Mutating a minibinder against a Gordonia glyoxalase-family protein

The target, a glyoxalase/bleomycin resistance protein/dioxygenase from Gordonia bronchialis: MDLFAGIPVTDLPRAITWFEQLLGTVESFDPNDVERVWTVIEHGHIYVIVSPDHAGHGLVTLFVEELDDFMAAAQKRGVTPVSQETYDNGVRKFVFNDPDGNEVGVGGK

The starting binder, 71 residues long: MSRFFDFDSDGEIADIEALRKNAEDIEIERDGDSATFYIRLRNGREAFITLPASSADEFLELFEEPLRRRR

This is the structural model for those sequences.
Amino acid sequence: MDLFAGIPVTDLPRAITWFEQLLGTVESFDPNDVERVWTVIEHGHIYVIVSPDHAGHGLVTLFVEELDDFMAAAQKRGVTPVSQETYDNGVRKFVFNDPDGNEVGVGGK
Amino acid sequence: MSRFFDFDSDGEIADIEALRKNAEDIEIERDGDSATFYIRLRNGREAFITLPASSADEFLELFEEPLRRRR
């Protein structure tokens, strides 16, 4: 089953630039002129959508296999997390705020 | 397997169990073969989940008990 997690934004080009810095080179497509979709894992997708009434209130969390590699690459491309958490089961999560204030989490071991 | 379906997560929002535990309200918009869920969480955040329409009822059933308890 394909699952798409949405992130409401106010400015599509700005959002695309930021998410490309976070994700790097990832398969993507534009279903229309107000959305962009990335395929981040098999059957797992995130998208941004121009939705001014919801922008900044969104939350999405990704779980990646090589968390340290992901974080090093994202920081090299210009994005820096605003916090991190470590859970009792050894999972770590780094939290980012996108340009509209949406919360984007990246977790892994 | 997809991380969006890992029910053992420690409160990750894309984790279905985390969404079940924190949901206050859910609204559904159907558009052709897709259904979009707008899940408002107790911390003021919103999760937007889009699935095939054929999976929508099964997905919604995951929230039936948590949302009922908030009455």

The target's site is built mostly from strands, including L3 to G6 and L59 to F63, along with the loop around H54 and H57. The starting binder meets it chiefly through its third strand, where E46, F48 and T50 form backbone hydrogen bonds and R45, I49 and L51 add side-chain contacts. R3 and F4, in the binder's N-terminal loop, also touch the target, as does S55 in its second helix.

All structures and effects here are computed, and none has experimental confirmation. Each mutant is made from the best design so far, called the template, and compared with it.

Mutant 1. With I49K, the binder may well bind the target far less avidly. The template's I49 rests against target L3 and A5, both nonpolar, and the lysine version has no reliable predicted pose. Burying a charge on such a patch is probably too costly, so I49 stays.

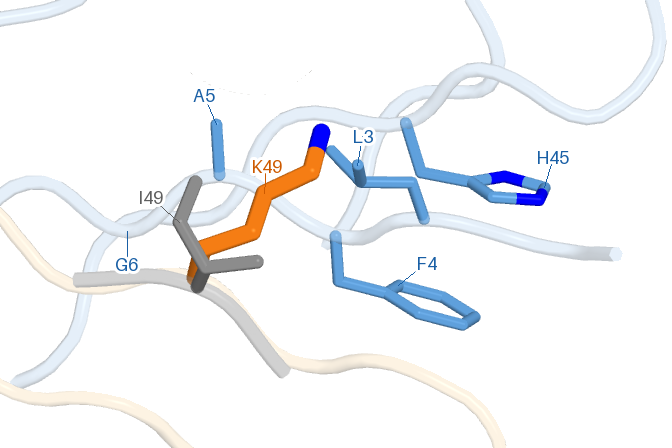
I49K laid onto the earlier pose near target L3, F4 and A5, with the old side chain in gray, the new one in orange and target residues in blue. Only one of the repeated predictions is pictured each time, with dashes for its possible hydrogen bonds; only those that persist from model to model count as bonds in the text.

Mutant 2. In the E46P variant, predicted recognition of the target is much poorer than in the template. Binder E46 pairs its backbone with target H57 and L59, whereas the mutant cannot be placed with confidence. Proline has no amide hydrogen to donate and fits badly within strands, which likely breaks the pairing. The mutation is dropped.

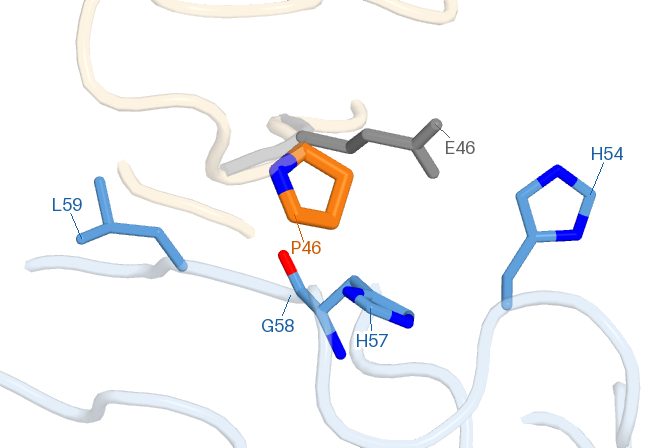
E46P laid onto the earlier pose, beside target H54, H57, G58 and L59.

Mutant 3. Looking at F4Y/I49V/T50A, the predicted binding verdict is unfavorable. In the template, binder F4 and I49 both cover target L3 and A5, while T50 pairs with the backbone of target F4 and hydrogen-bonds to Y47. The mutant's pose is uncertain. Smaller side chains at 49 and 50 could thin those contacts, but no single mutation can be blamed, and none is kept.

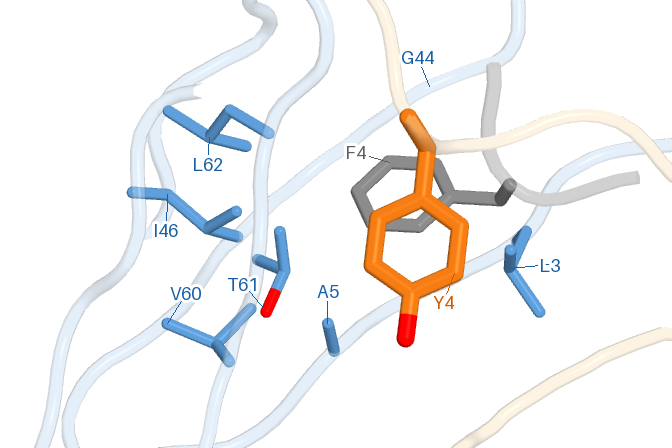
F4Y, with target residues including L3, A5, G44 and I46.

Mutant 4. Against the template, the L51F variant loses heavily on predicted affinity. Binder L51 lies against target M1 and L3, and with phenylalanine no dependable pose emerges. Both side chains are hydrophobic, so the trouble may be shape: a rigid ring might not fit where leucine does. L51 remains.

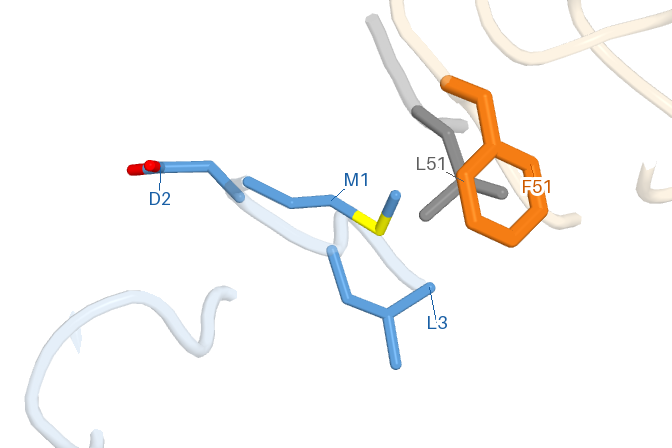
L51F next to target M1, D2 and L3.

Mutant 5. As a result of F7L, predicted affinity toward the target is gained. Neither side chain at binder position 7 makes lasting contact with the target. The pose shifts, however, and binder I13 now nestles against target L3, I41 and G44. The benefit seems indirect, perhaps from a rearranged N-terminal loop. This mutant becomes the template.

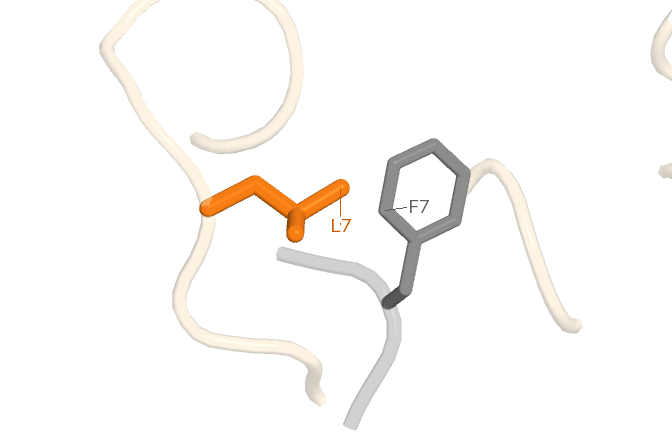
F7L, with the old binder laid onto the new pose and no target residue near enough to draw.

Mutant 6. The short version for A14V: likely no change in predicted binding. Binder A14 makes a backbone hydrogen bond with target T61, and valine gives this up while reaching target L3. A lost polar bond and a new nonpolar contact may roughly cancel. The template keeps its alanine.

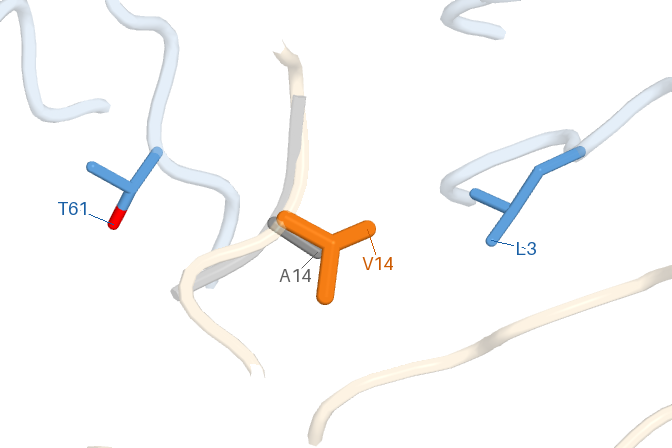
A14V with target L3 and T61.

Mutant 7. With D10M, the binder may well bind the target more avidly. Binder position 10 touches target M1 both before and after, but a flexible, nonpolar methionine is plausibly a better neighbor for it than a charged aspartate. Elsewhere, binder F48 picks up a contact with the target's I49. D10M joins F7L in the template.

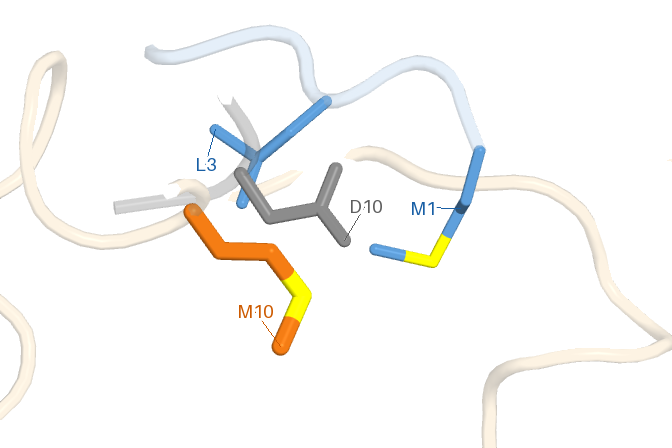
D10M beside target M1 and L3.

Mutant 8. In the R45L variant, predicted recognition of the target is far poorer than in the template. Binder R45 hydrogen-bonds to the backbone of target G56, G58 and G101, lies against L59 and E103, and forms a salt bridge with E103. The leucine mutant finds no convincing pose. Leucine can offer neither those side-chain hydrogen bonds nor the charge, which probably explains the loss. R45 stays.

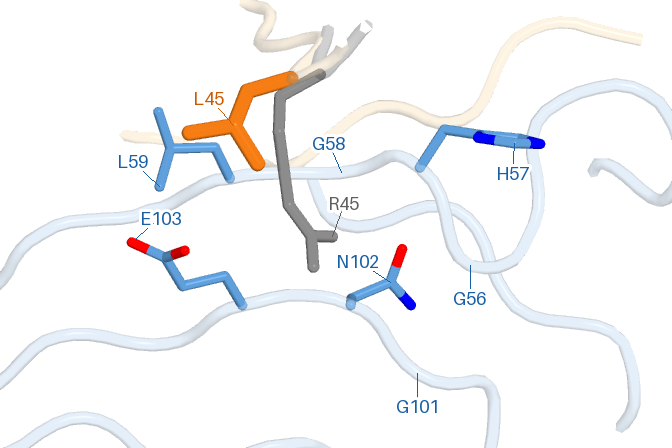
R45L laid onto the earlier pose, among target G56, G58, L59, G101 and E103.

Mutant 9. Looking at S2M, the predicted binding verdict is unfavorable. Binder S2 has no stable contact, while the methionine settles against target V40, L62, V64 and F70 and pairs with the backbone of F63. The pose shifts, and binder M1, R3 and F4 gain contacts too. But binder E12 loses its own backbone bond to F63, and I13 leaves target L3 and G44. The N-terminus appears to displace a more useful arrangement, and S2M is set aside.

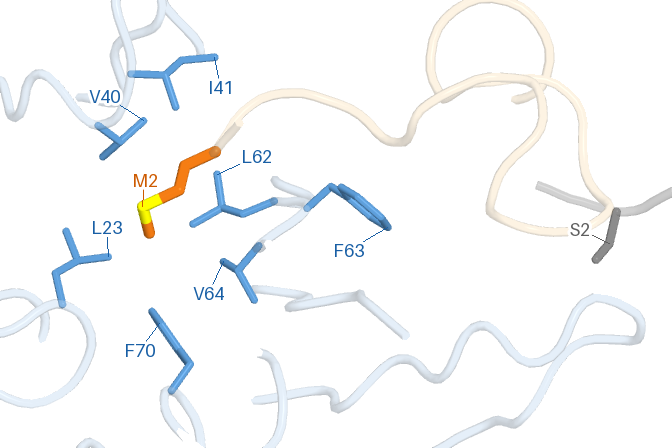
S2M, with the old binder laid onto the new pose, near target V40, L62, F63, V64 and F70.

Mutant 10. Against the template, the R3I/E12L/I13R variant loses badly on predicted affinity. Binder position 3 trades a hydrogen bond to target Y87 for packing against V40, G44, H45 and I46. Meanwhile, position 12 lets go of target I41 and F63, and position 13 leaves L3, I41, G44 and H45. In the shifted pose, binder A14 and D15 also lose target T61. An arginine may be unwelcome in that largely nonpolar spot, though the mutations are not separated here. The template is unchanged.

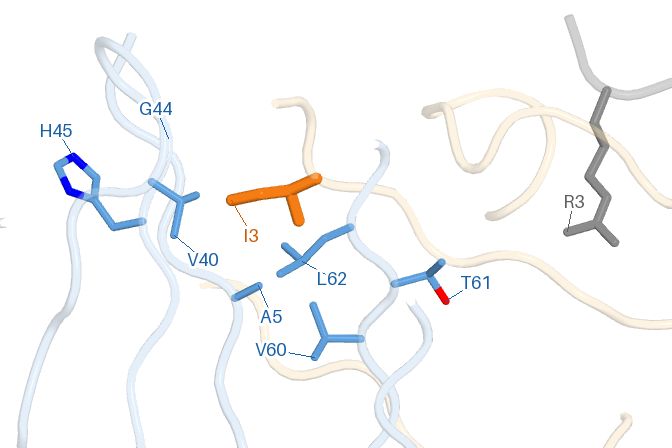
R3I, with the old binder laid onto the new pose, near target V40, G44, H45 and L62.

Mutant 11. As a result of F5H/R45F/S55V, a great deal of predicted affinity is lost. In the template, binder F5 has no regular contact, S55 touches target M1, and R45 holds its polar network around G58 and E103. The mutant has no trustworthy pose. Removing the arginine could be enough, given mutant 8, but the other mutations may contribute. All are discarded.

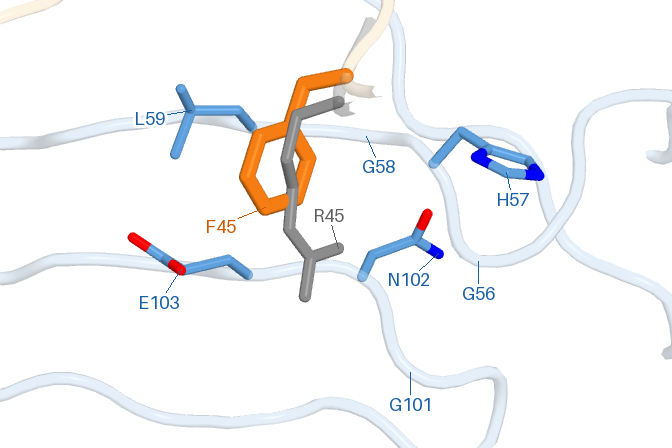
R45F with target G56, G58, L59, G101 and E103.

Mutant 12. The short version for D15E/E46A/F48V: likely much worse binding. Binder D15 rests on target T61, the E46 side chain hydrogen-bonds to H54, and F48 covers G6, P8, I49 and H54. The mutant's placement is unresolved. Alanine and valine could still pair their backbones, so lost side-chain contacts are a reasonable suspect, with the blame impossible to divide. The template stands.

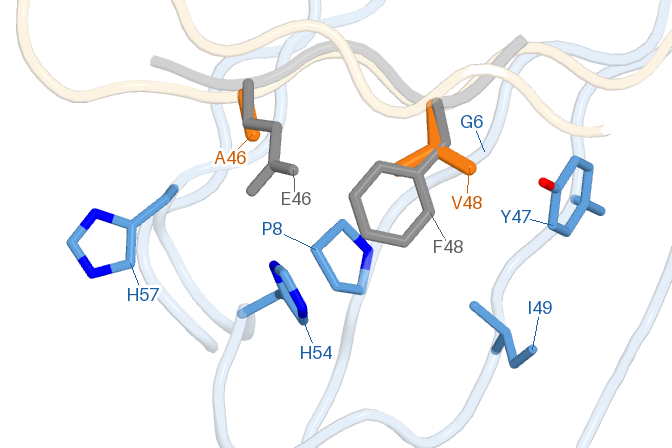
F48V and E46A laid onto the earlier pose, near target G6, P8, H54 and H57.

Mutant 13. With R3L/L19A/A47E, the binder may well bind the target much less avidly. Binder R3 hydrogen-bonds to target Y87, while L19 and A47 only graze L59, and the mutant yields no firm pose. Those modest contacts hardly explain so large a drop. Shrinking L19 or putting a charge at 47 might unsettle the binder's own fold, but that is a guess. None carries forward.

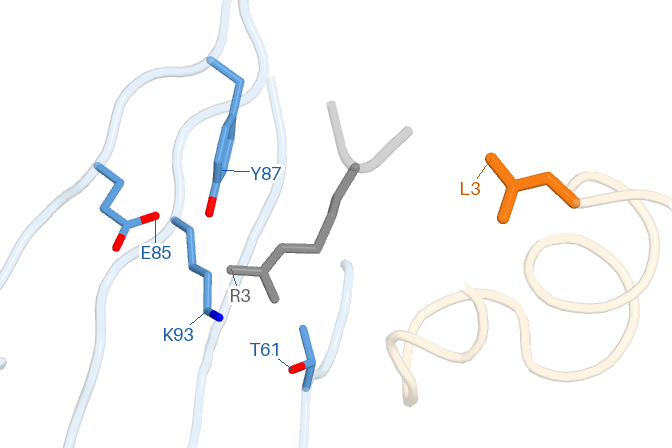
R3L laid onto the earlier pose, with target T61, E85, Y87 and K93.

Mutant 14. In the I13V/A18R/Y38H variant, predicted recognition of the target is improved over the template. Binder position 13 moves from target L3, I41, G44 and H45 to G44, I46 and L62. Position 18, previously out of contact, now lies along target L59 and forms a salt bridge with E103, despite the like charge of K93 nearby. Binder H38 just brushes target H54, and E46 gains packing against H57.

Some contacts go: binder F48 with target I49, T50 with Y47, and most of S55 with M1. The salt bridge and the repacked valine are both plausible sources of the gain, but neither is tested alone. All three mutations enter the template.

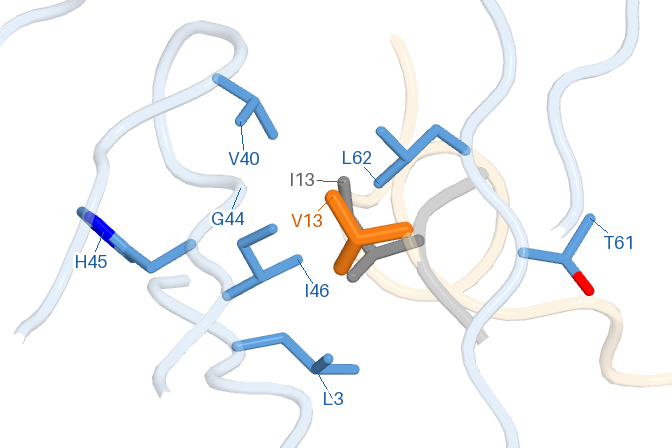
I13V among target residues including L3, G44, H45, I46 and L62.

Mutant 15. Looking at S55Y, the predicted binding verdict is neutral. Binder S55 now scarcely reaches target M1, and the larger tyrosine rests against it. Extra contact with what is probably a mobile chain end seems to be worth little here, so the serine stays.

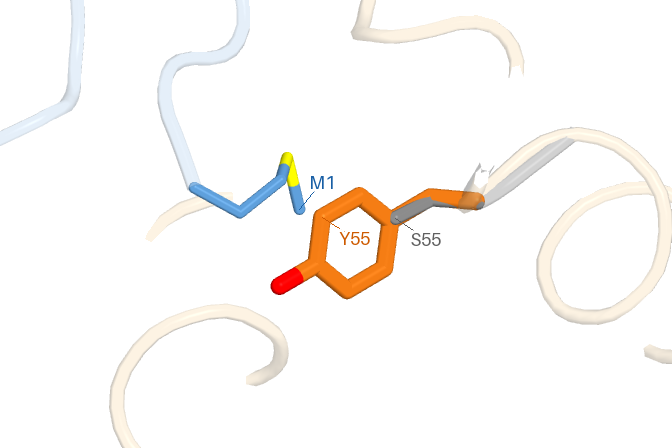
S55Y beside target M1.

Mutant 16. Against the template, the F4Y variant roughly ties on predicted affinity. Binder position 4 no longer makes consistent contact with the target, with either ring, so the added hydroxyl presumably has little to affect. This does not clear F4Y in mutant 3, whose template had F4 at the interface. The mutation is not kept.

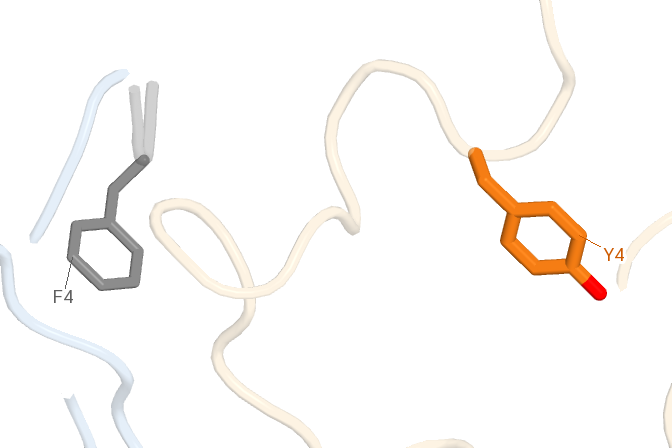
F4Y, with the old binder laid onto the new pose and no target residue within drawing range.

Mutant 17. As a result of F48Y, predicted affinity toward the target is lost. The tyrosine keeps the binder's backbone bond to target G6 and its packing on G6 and P8, but the packing against H54 becomes a hydrogen bond. That bond may not repay the cost of taking a hydroxyl out of water, or of losing the nonpolar contact. F48 is retained.

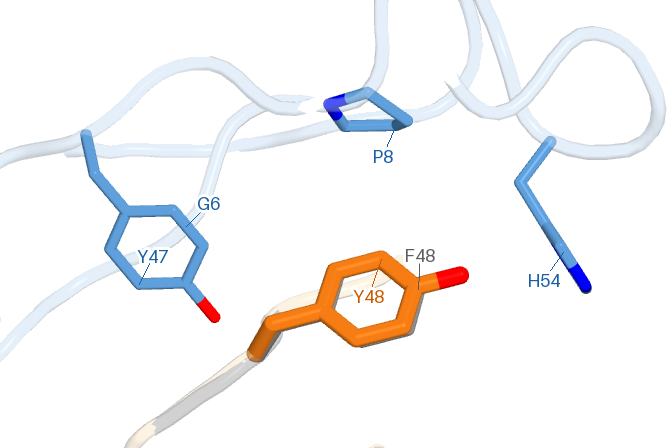
F48Y with target G6, P8, Y47 and H54.

Mutant 18. The short version for A14K: likely far worse binding. Binder A14 pairs its backbone with target T61, and the lysine mutant has no well-defined pose. Valine was tolerated here on an earlier template, so the position need not be alanine. Lysine's charge or length is the more probable problem, especially if it points toward target L3 as valine did. A14 stays.

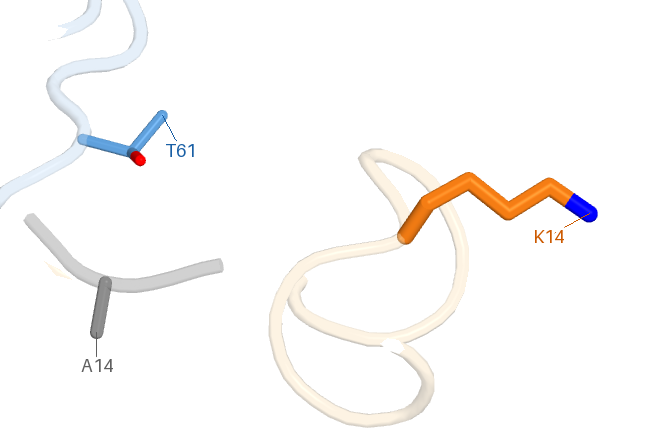
A14K laid onto the earlier pose, next to target T61.

Mutant 19. With E12G, the binder may well bind the target more avidly. Binder position 12 keeps its backbone hydrogen bond to target F63, and neighboring V13 gains a backbone bond to T61 and packing against A5. Glycine's flexibility may let the loop sit closer along the target strand. The mutation is adopted.

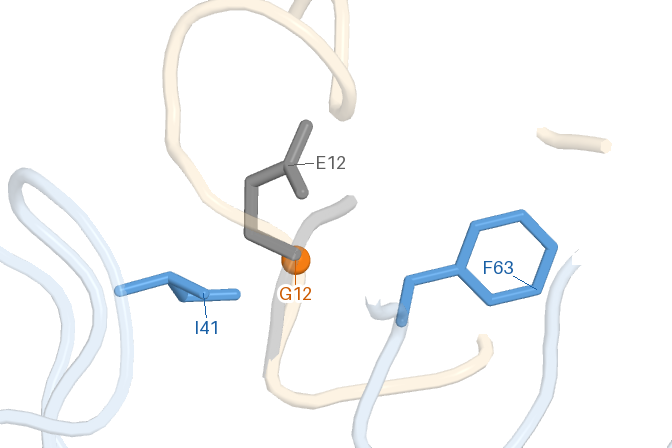
E12G near target I41 and F63.

The best design overall carries F7L/D10M/E12G/I13V/A18R/Y38H. It is predicted to bind far better than the starting binder, and its modelled interface is a confident one.

The final sequence: MSRFFDLDSMGGVADIERLRKNAEDIEIERDGDSATFHIRLRNGREAFITLPASSADEFLELFEEPLRRRR

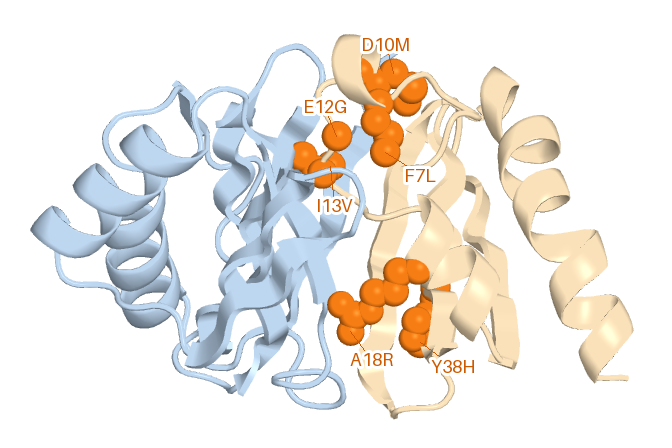
The final complex, with the target in pale blue, the binder in pale orange and side chains that differ from the start as orange spheres.

So what does this target want? The predictions favor a binder that pairs backbone with backbone along two stretches. In the third strand, binder E46 meets target H57 and L59, F48 meets G6, and T50 meets F4. In the N-terminal loop, binder G12 meets target F63, while V13 and A14 meet T61.

Along the strand, the predictions favor arginine at 45, where it reaches the target backbone and E103, and a residue capable of strand pairing at 46. They prefer phenylalanine to tyrosine at 48, isoleucine to lysine at 49 against target L3 and A5, and leucine to phenylalanine at 51.

In the loop, they favor methionine at 10 beside target M1, glycine at 12, a branched nonpolar residue at 13 and a small uncharged one at 14. Leucine at 7 seems to help indirectly. Arginine at 18 offers target E103 another partner, though its benefit is only seen alongside other mutations.

The things to avoid, by these predictions, are lysine at 14 or 49, proline at 46, a hydrophobic replacement for R45, and a methionine at 2 that competes with the loop for target F63. Tyrosine at 4 or 55 brings no expected gain, and new contacts appear to help only when the paired backbone and its anchoring side chains stay in place.